Researcher: The target is a protein from Bernardetia with a secretion system C-terminal sorting domain, and the binder is a nanobody. Our sequence may cover just one domain of the target.

Target: MNISKLIFALIFTLGFTFNSFATNVNTIKDVNEFTTTFSTKINNQATANIQNNQGTVIVTLTNEQGNILQERTITSENIKYTISLESLPKGTYFLQVRGEEKSSYETYYVN

Starting nanobody: QVQLQESGGGLVQAGGSLRLSCAASGNVASIHWMGWYRQAPGKEREFVAAILTSELISYADSVKGRFTISRDNAKNTVYLQMNSLKPEDTAVYYCASDFRRYWGQGTQVTVSS

The two are predicted to dock like this:
């Protein structure tokens, strides 16, 4: 076996493997650029309209103390997610949509 | 990920005052709700105060009128001004953010008679 052919083959394969690894690292770091809009309270319901979701977001309903009352994982690209506020005690509540890099919220009052 | 660091705890006489700080770092752009909890020896962790905006503040009944929560959004820091301290306020005070998903390590407050 010629040593020159062996060295050439080794260098070629290492270079290819390096490029594949670097590409995978970059794709793992992509930012999810979803958007969220919130409804006003209608019929004791709150709605989060999630658009352009390219990953996982979490929708959470909390009270003023930060206690989580409901939580849902969303993987749909586009969804209108509605939560009932019926039967909740009088008070202030927060509907949050969060992704890995950002979140937003809206405030709902129950009388 | 979010990291929370409390400071300002210590020993104080009854009737005295302390100011706690909680600085948030990491992915701070997603932080909206911040709060304080406390835990005395042998008791469950209990709510003290929370802030979402300057107009959306909540206090436990036991601290209303004595404690004030405030926030500096430019520094991602929440403060707890504790006045008229009582021995029953003795506890480890914990900062929380993102609706209790992230917690600091706690700071000891001891109020002596």

Where is the site?

Modeller: It spans target strands carrying T60, T62, E71, F94, Q96, R98, S103 and Y105, plus loops around E64 to I68 and E101 to K102. Numbering is sequential along each chain, not an antibody scheme. All structures and changes in binding here are predicted; none is measured. Each trial is compared with the template, meaning the best design so far.

Researcher: Start with H32R. In CDR1, binder H32 hydrogen-bonds to the side chain and backbone of target S103, and rests against S103 and Y105. Explain what the replacement does to predicted binding.

Modeller: It impairs it. Arginine keeps only the Y105 contact. Binder S30 also loses its hydrogen bond to target S103, and binder R101 its bonds to target T60 and E71. A long, charged chain probably fits worse than a ring here, unsettling other contacts.

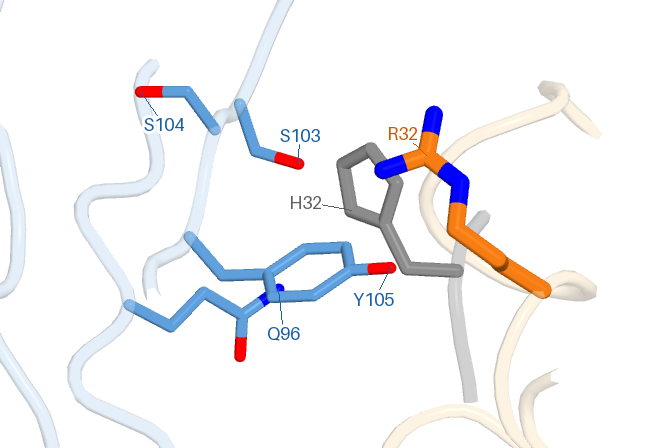
H32R near target Q96, S103 and Y105, with the old side chain gray, the new one orange and target residues blue. Throughout, dashed lines are the polar contacts of just the one model drawn; the discussion ignores those that don't recur across predictions.

Researcher: In CDR3, binder R100 lies against target G66 and N67 and hydrogen-bonds to N67. With R100Q, would you expect a stronger or weaker binder?

Modeller: Stronger, by prediction, so R100Q enters the template. Glutamine keeps the N67 bond and the G66 contact, and adds a hydrogen bond to the G66 backbone. The arginine has no salt bridge to give up, and a shorter, neutral amide seems better matched to this loop.

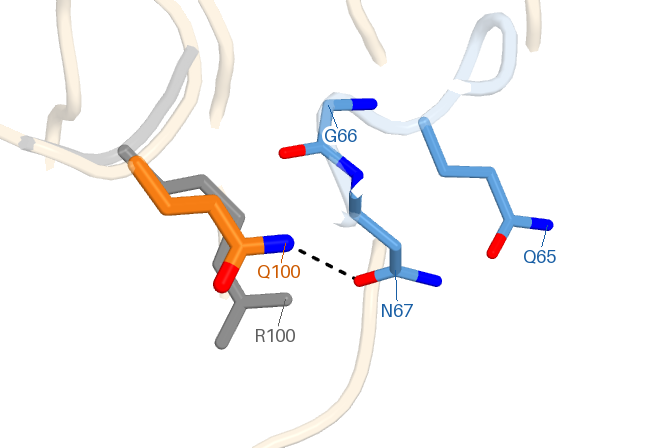
R100Q beside target Q65, G66 and N67.

Researcher: Binder S58, in CDR2, touches target E64 and hydrogen-bonds to it. Does the S58H variant retain less predicted affinity than the template?

Modeller: Yes, it retains less. Histidine still touches E64 but makes no hydrogen bond, and binder W33 loses its bond to the E64 backbone. The ring may be too bulky to sit where the small hydroxyl does.

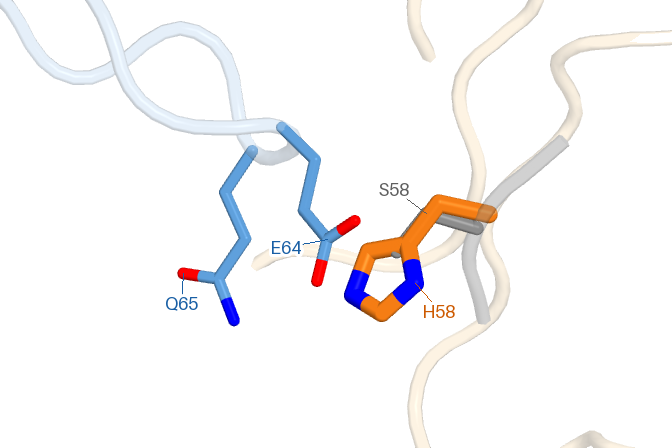
S58H beside target E64 and Q65.

Researcher: Binder R101, in CDR3, hydrogen-bonds to target T60 and Q96, forms a salt bridge with E71, and lies against R98 despite their like charges. Would dropping R101E from the panel mean missing a better binder?

Modeller: No, predicted binding declines sharply, and the variant has no reliable placement on the target. Glutamate could in principle pair with target R98, but it would also face the negative E71, and it cannot donate arginine's hydrogen bonds.

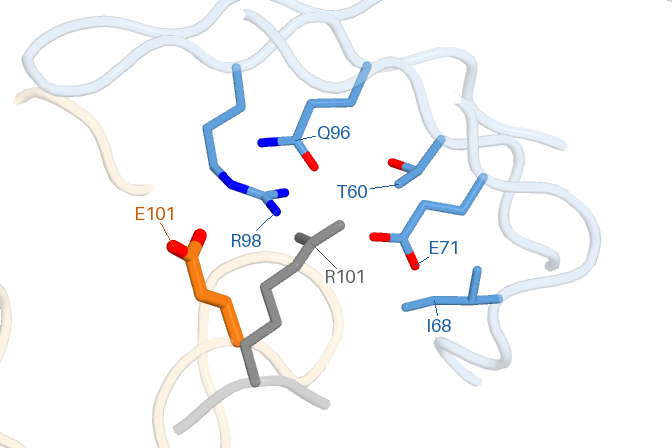
R101E among target T60, E71, Q96 and R98.

Researcher: Also in CDR3, binder D98 hydrogen-bonds to target Q96. Does D98P cost us anything in modelled binding?

Modeller: Yes, a great deal, and the way it docks becomes uncertain. Proline has no polar side chain for Q96, and it restricts the backbone, which could distort CDR3. This trial cannot separate those effects.

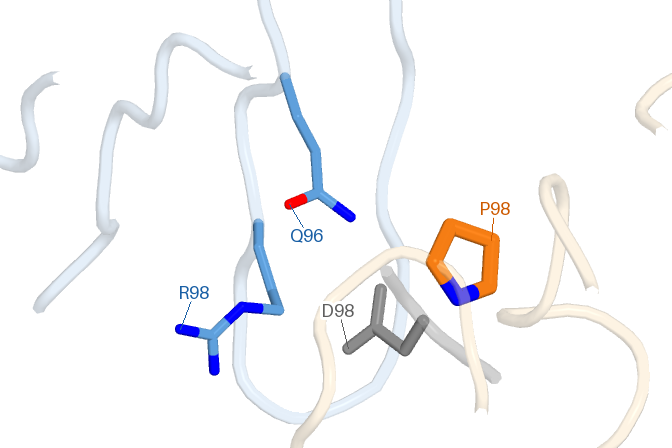
D98P overlaid on the template's pose, near target Q96 and R98.

Researcher: Its neighbour, binder F99, sits against target T62, G66, F94 and Q96. What does F99Q do to computed binding?

Modeller: It impairs it severely, leaving no trustworthy arrangement of the complex. Phenylalanine spans the strands and the adjoining loop with a broad, nonpolar face. A flexible, polar glutamine probably cannot cover that surface.

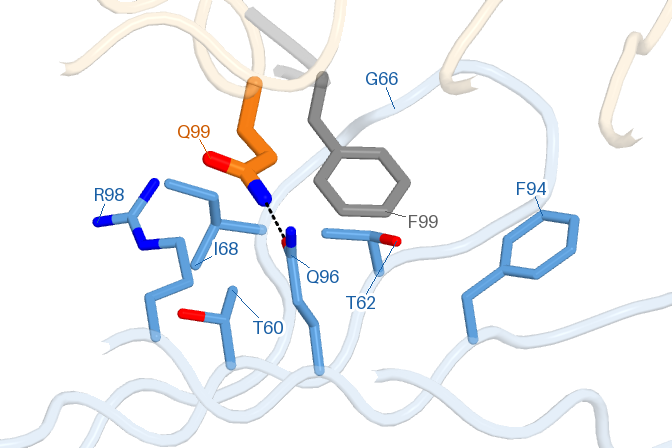
F99Q among target T62, G66, F94 and Q96.

Researcher: Binder V28, in CDR1, makes no lasting contact with the target. Would you call V28I a stronger or weaker binder?

Modeller: Neither; predicted binding is comparable, and the template keeps valine. Isoleucine finds no consistent contact either, so its extra carbon apparently has nothing to act on.

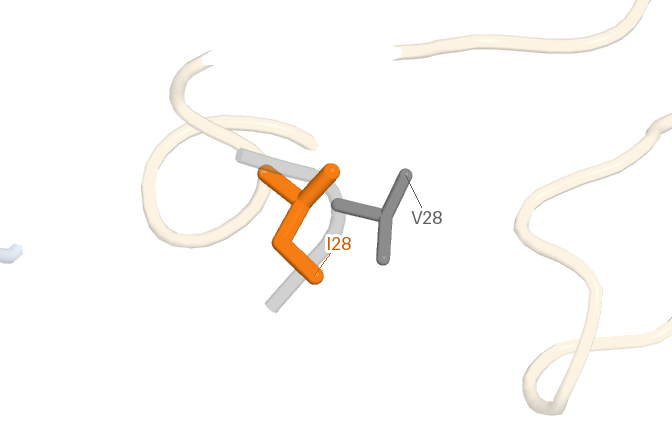
V28I, with no target residue close enough to be drawn.

Researcher: Return to binder R101, with its bonds to target T60, Q96 and E71 and its contact with R98. Is R101I expected to retain less affinity than the template?

Modeller: Yes, far less. Isoleucine touches target R98 but forms none of the polar bonds, and binder S58 slips off target E64. Removing the like charge beside R98 apparently falls well short of paying for the lost network.

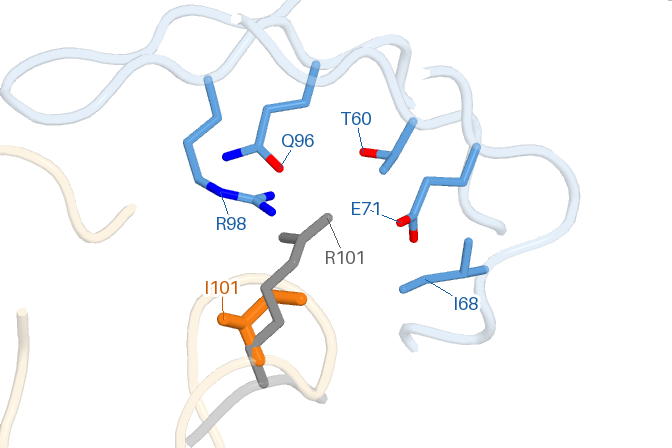
R101I among target T60, E71, Q96 and R98.

Researcher: F99L replaces the binder ring that lies on target T62, G66, F94 and Q96. If we set it aside, would we miss a better binder?

Modeller: No, predicted binding falls steeply, with no dependable binding position. Leucine is nonpolar too, so that property alone seems insufficient. The patch likely needs the size and flatness of the ring.

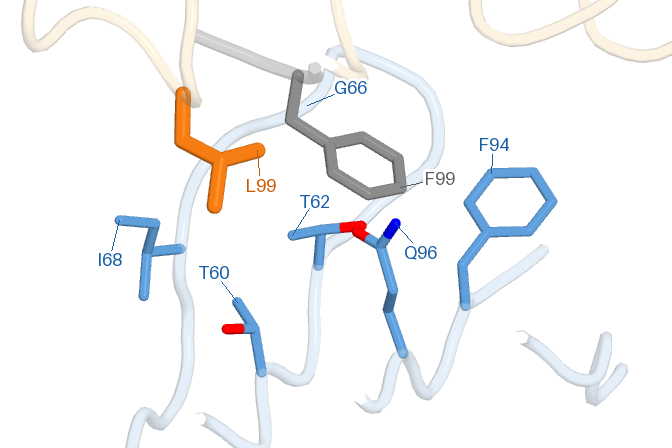
F99L among target T62, G66, F94 and Q96.

Researcher: In CDR1, binder W33 hydrogen-bonds to the backbone of target E64 and leans on Q65, G66 and F94. Does W33N carry a predicted cost?

Modeller: Yes, a large one, and the complex cannot be placed with confidence. Asparagine can donate a hydrogen bond, but it is probably too small to reach across from the target loop to F94 as tryptophan does.

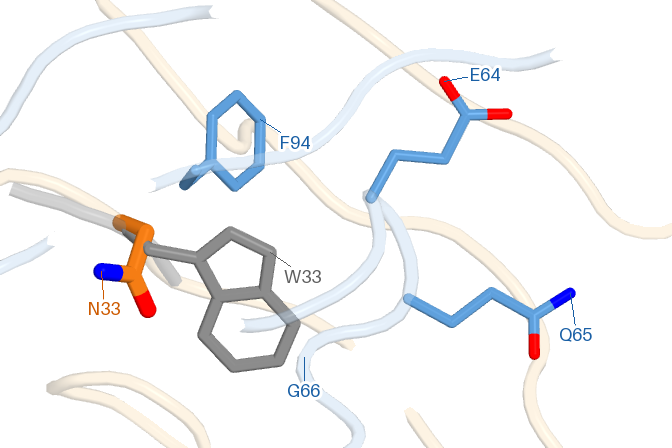
W33N overlaid on the template's pose, near target E64, Q65, G66 and F94.

Researcher: Take F99H, at the binder position touching target T62, G66, F94 and Q96. Explain its effect on modelled binding.

Modeller: It impairs it greatly, again without a reliable docking. Histidine is flat and aromatic, but smaller and more polar. Together with glutamine and leucine, this suggests that the position needs a ring that is both large and nonpolar.

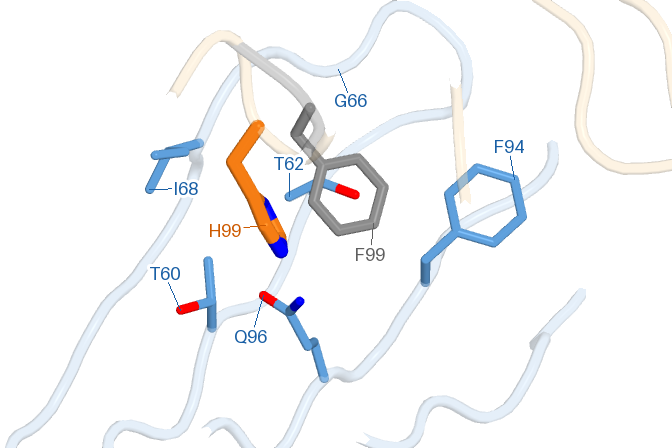
F99H overlaid on the template's pose, near target T62, G66, F94 and Q96.

Researcher: R101K keeps the positive charge of the binder arginine that bonds to target T60, Q96 and E71 beside R98. Stronger or weaker?

Modeller: Much weaker, in the prediction. Lysine remains near the like charge of target R98, yet makes neither the hydrogen bonds nor the salt bridge. Binder H32 gains a contact with target S103, to little avail. All the replacements here point to arginine's guanidinium group, whose reach and spread of donors can serve several partners at once.

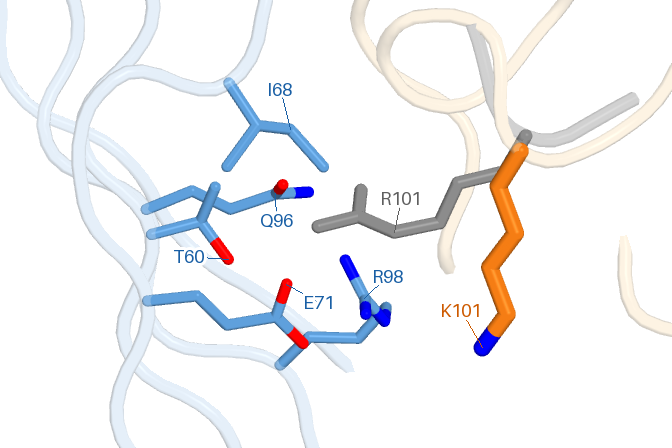
R101K among target T60, E71, Q96 and R98.

Researcher: S58L replaces the binder serine that touches and hydrogen-bonds to target E64. Does it retain less computed affinity?

Modeller: Yes, it retains less. Leucine touches target E64 and Q65, and binder L56 reaches target F94. But the serine's hydrogen bond is gone, as are those from binder H32 to target S103 and binder W33 to the E64 backbone. As with histidine, added bulk seems a poor exchange for a small polar group.

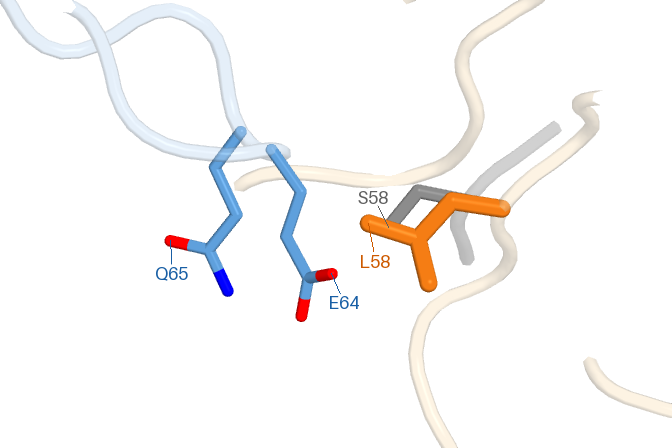
S58L beside target E64 and Q65.

Researcher: In the template, binder H32 hydrogen-bonds to target S103 and rests on Y105. Would leaving out H32W mean missing a better binder?

Modeller: No, it is predicted to bind about the same, and histidine stays. Tryptophan gives up the S103 bond but lies against target Q96 and Y105, while binder L56 gains target F94. Binder W33 loses its bond to the target E64 backbone, and binder S58 its packing against E64. Gains and losses may cancel, and a ring seems better tolerated here than arginine.

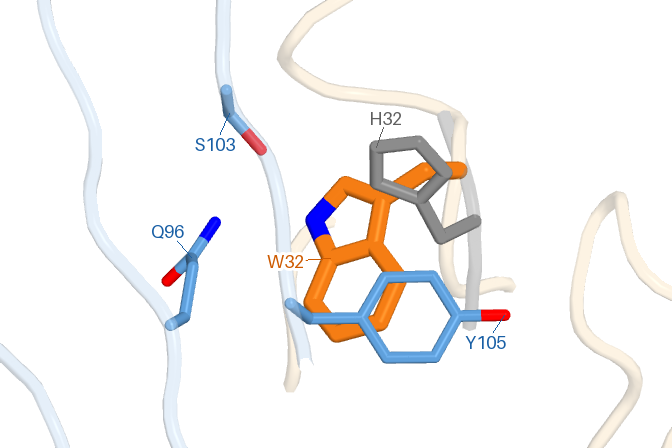
H32W near target Q96, S103 and Y105.

Researcher: Binder L52, in CDR2, packs against target F94 and Y105. Does L52T cost us any predicted binding?

Modeller: No, it gains, and L52T joins R100Q in the template. Threonine touches only F94, and binder W33 loses its hydrogen bond to the target E64 backbone, so that bond appears dispensable. The contacts don't explain the improvement, though a smaller side chain might ease crowding.

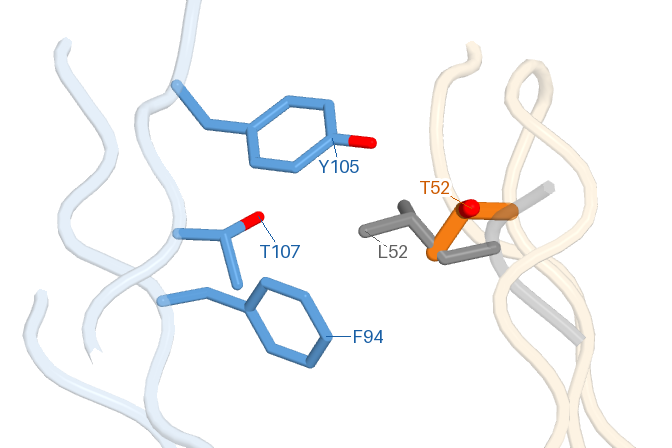
L52T near target F94, Y105 and T107.

Researcher: Binder A29, in CDR1, has no consistent contact with the target. What does A29F do to predicted binding?

Modeller: It enhances it, and A29F is carried forward. The new ring lies against target K102 and S103, and the residue's backbone hydrogen-bonds to S103, while binder H32 loses its bond to the S103 backbone. Phenylalanine probably covers surface that alanine cannot reach, including the nonpolar stem of the lysine.

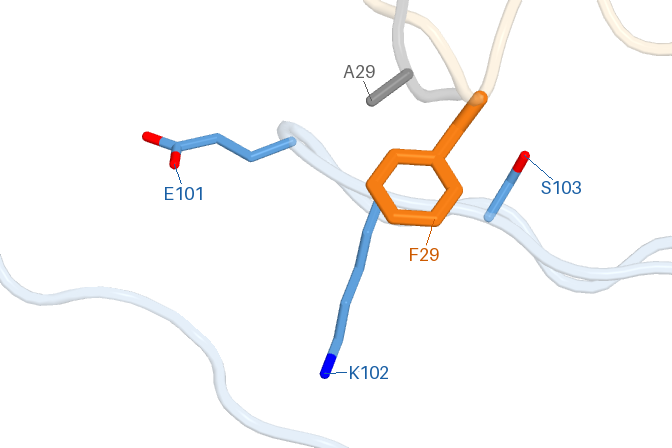
A29F beside target E101, K102 and S103.

Researcher: Which design is best overall?

Modeller: The one with A29F/L52T/R100Q. It is predicted to bind far better than the starting nanobody, with a confidently modelled interface.

Its sequence: QVQLQESGGGLVQAGGSLRLSCAASGNVFSIHWMGWYRQAPGKEREFVAAITTSELISYADSVKGRFTISRDNAKNTVYLQMNSLKPEDTAVYYCASDFQRYWGQGTQVTVSS

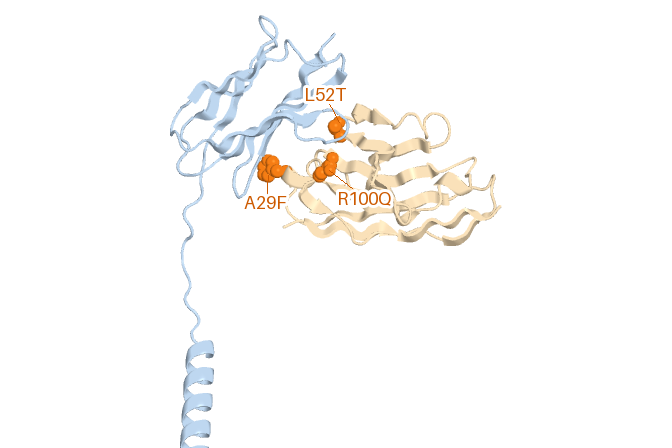
The final complex, with the target pale blue, the binder pale orange and side chains that differ from the start as orange spheres.

Researcher: So what does this target want from a binder?

Modeller: The predictions favor a core of binder F99 and W33, large rings covering target F94 and the loop around G66, together with binder R101, bonded to target T60, Q96 and E71. Binder D98 adds a bond to target Q96, though only proline is compared with it.

Around that core, they favor a neutral amide at binder position 100 for target G66 and N67, phenylalanine at 29 for target K102 and S103, and a ring at 32 against target Y105. Small polar side chains fare best at binder 52, by target F94, and 58, by target E64. Binder Y37 and F47 also meet target Q65, but their contribution is untested.

They disfavor smaller or more polar side chains at binder 33 and 99, proline at 98, bulk at 58, arginine at 32, and every alternative tried at 101, even lysine.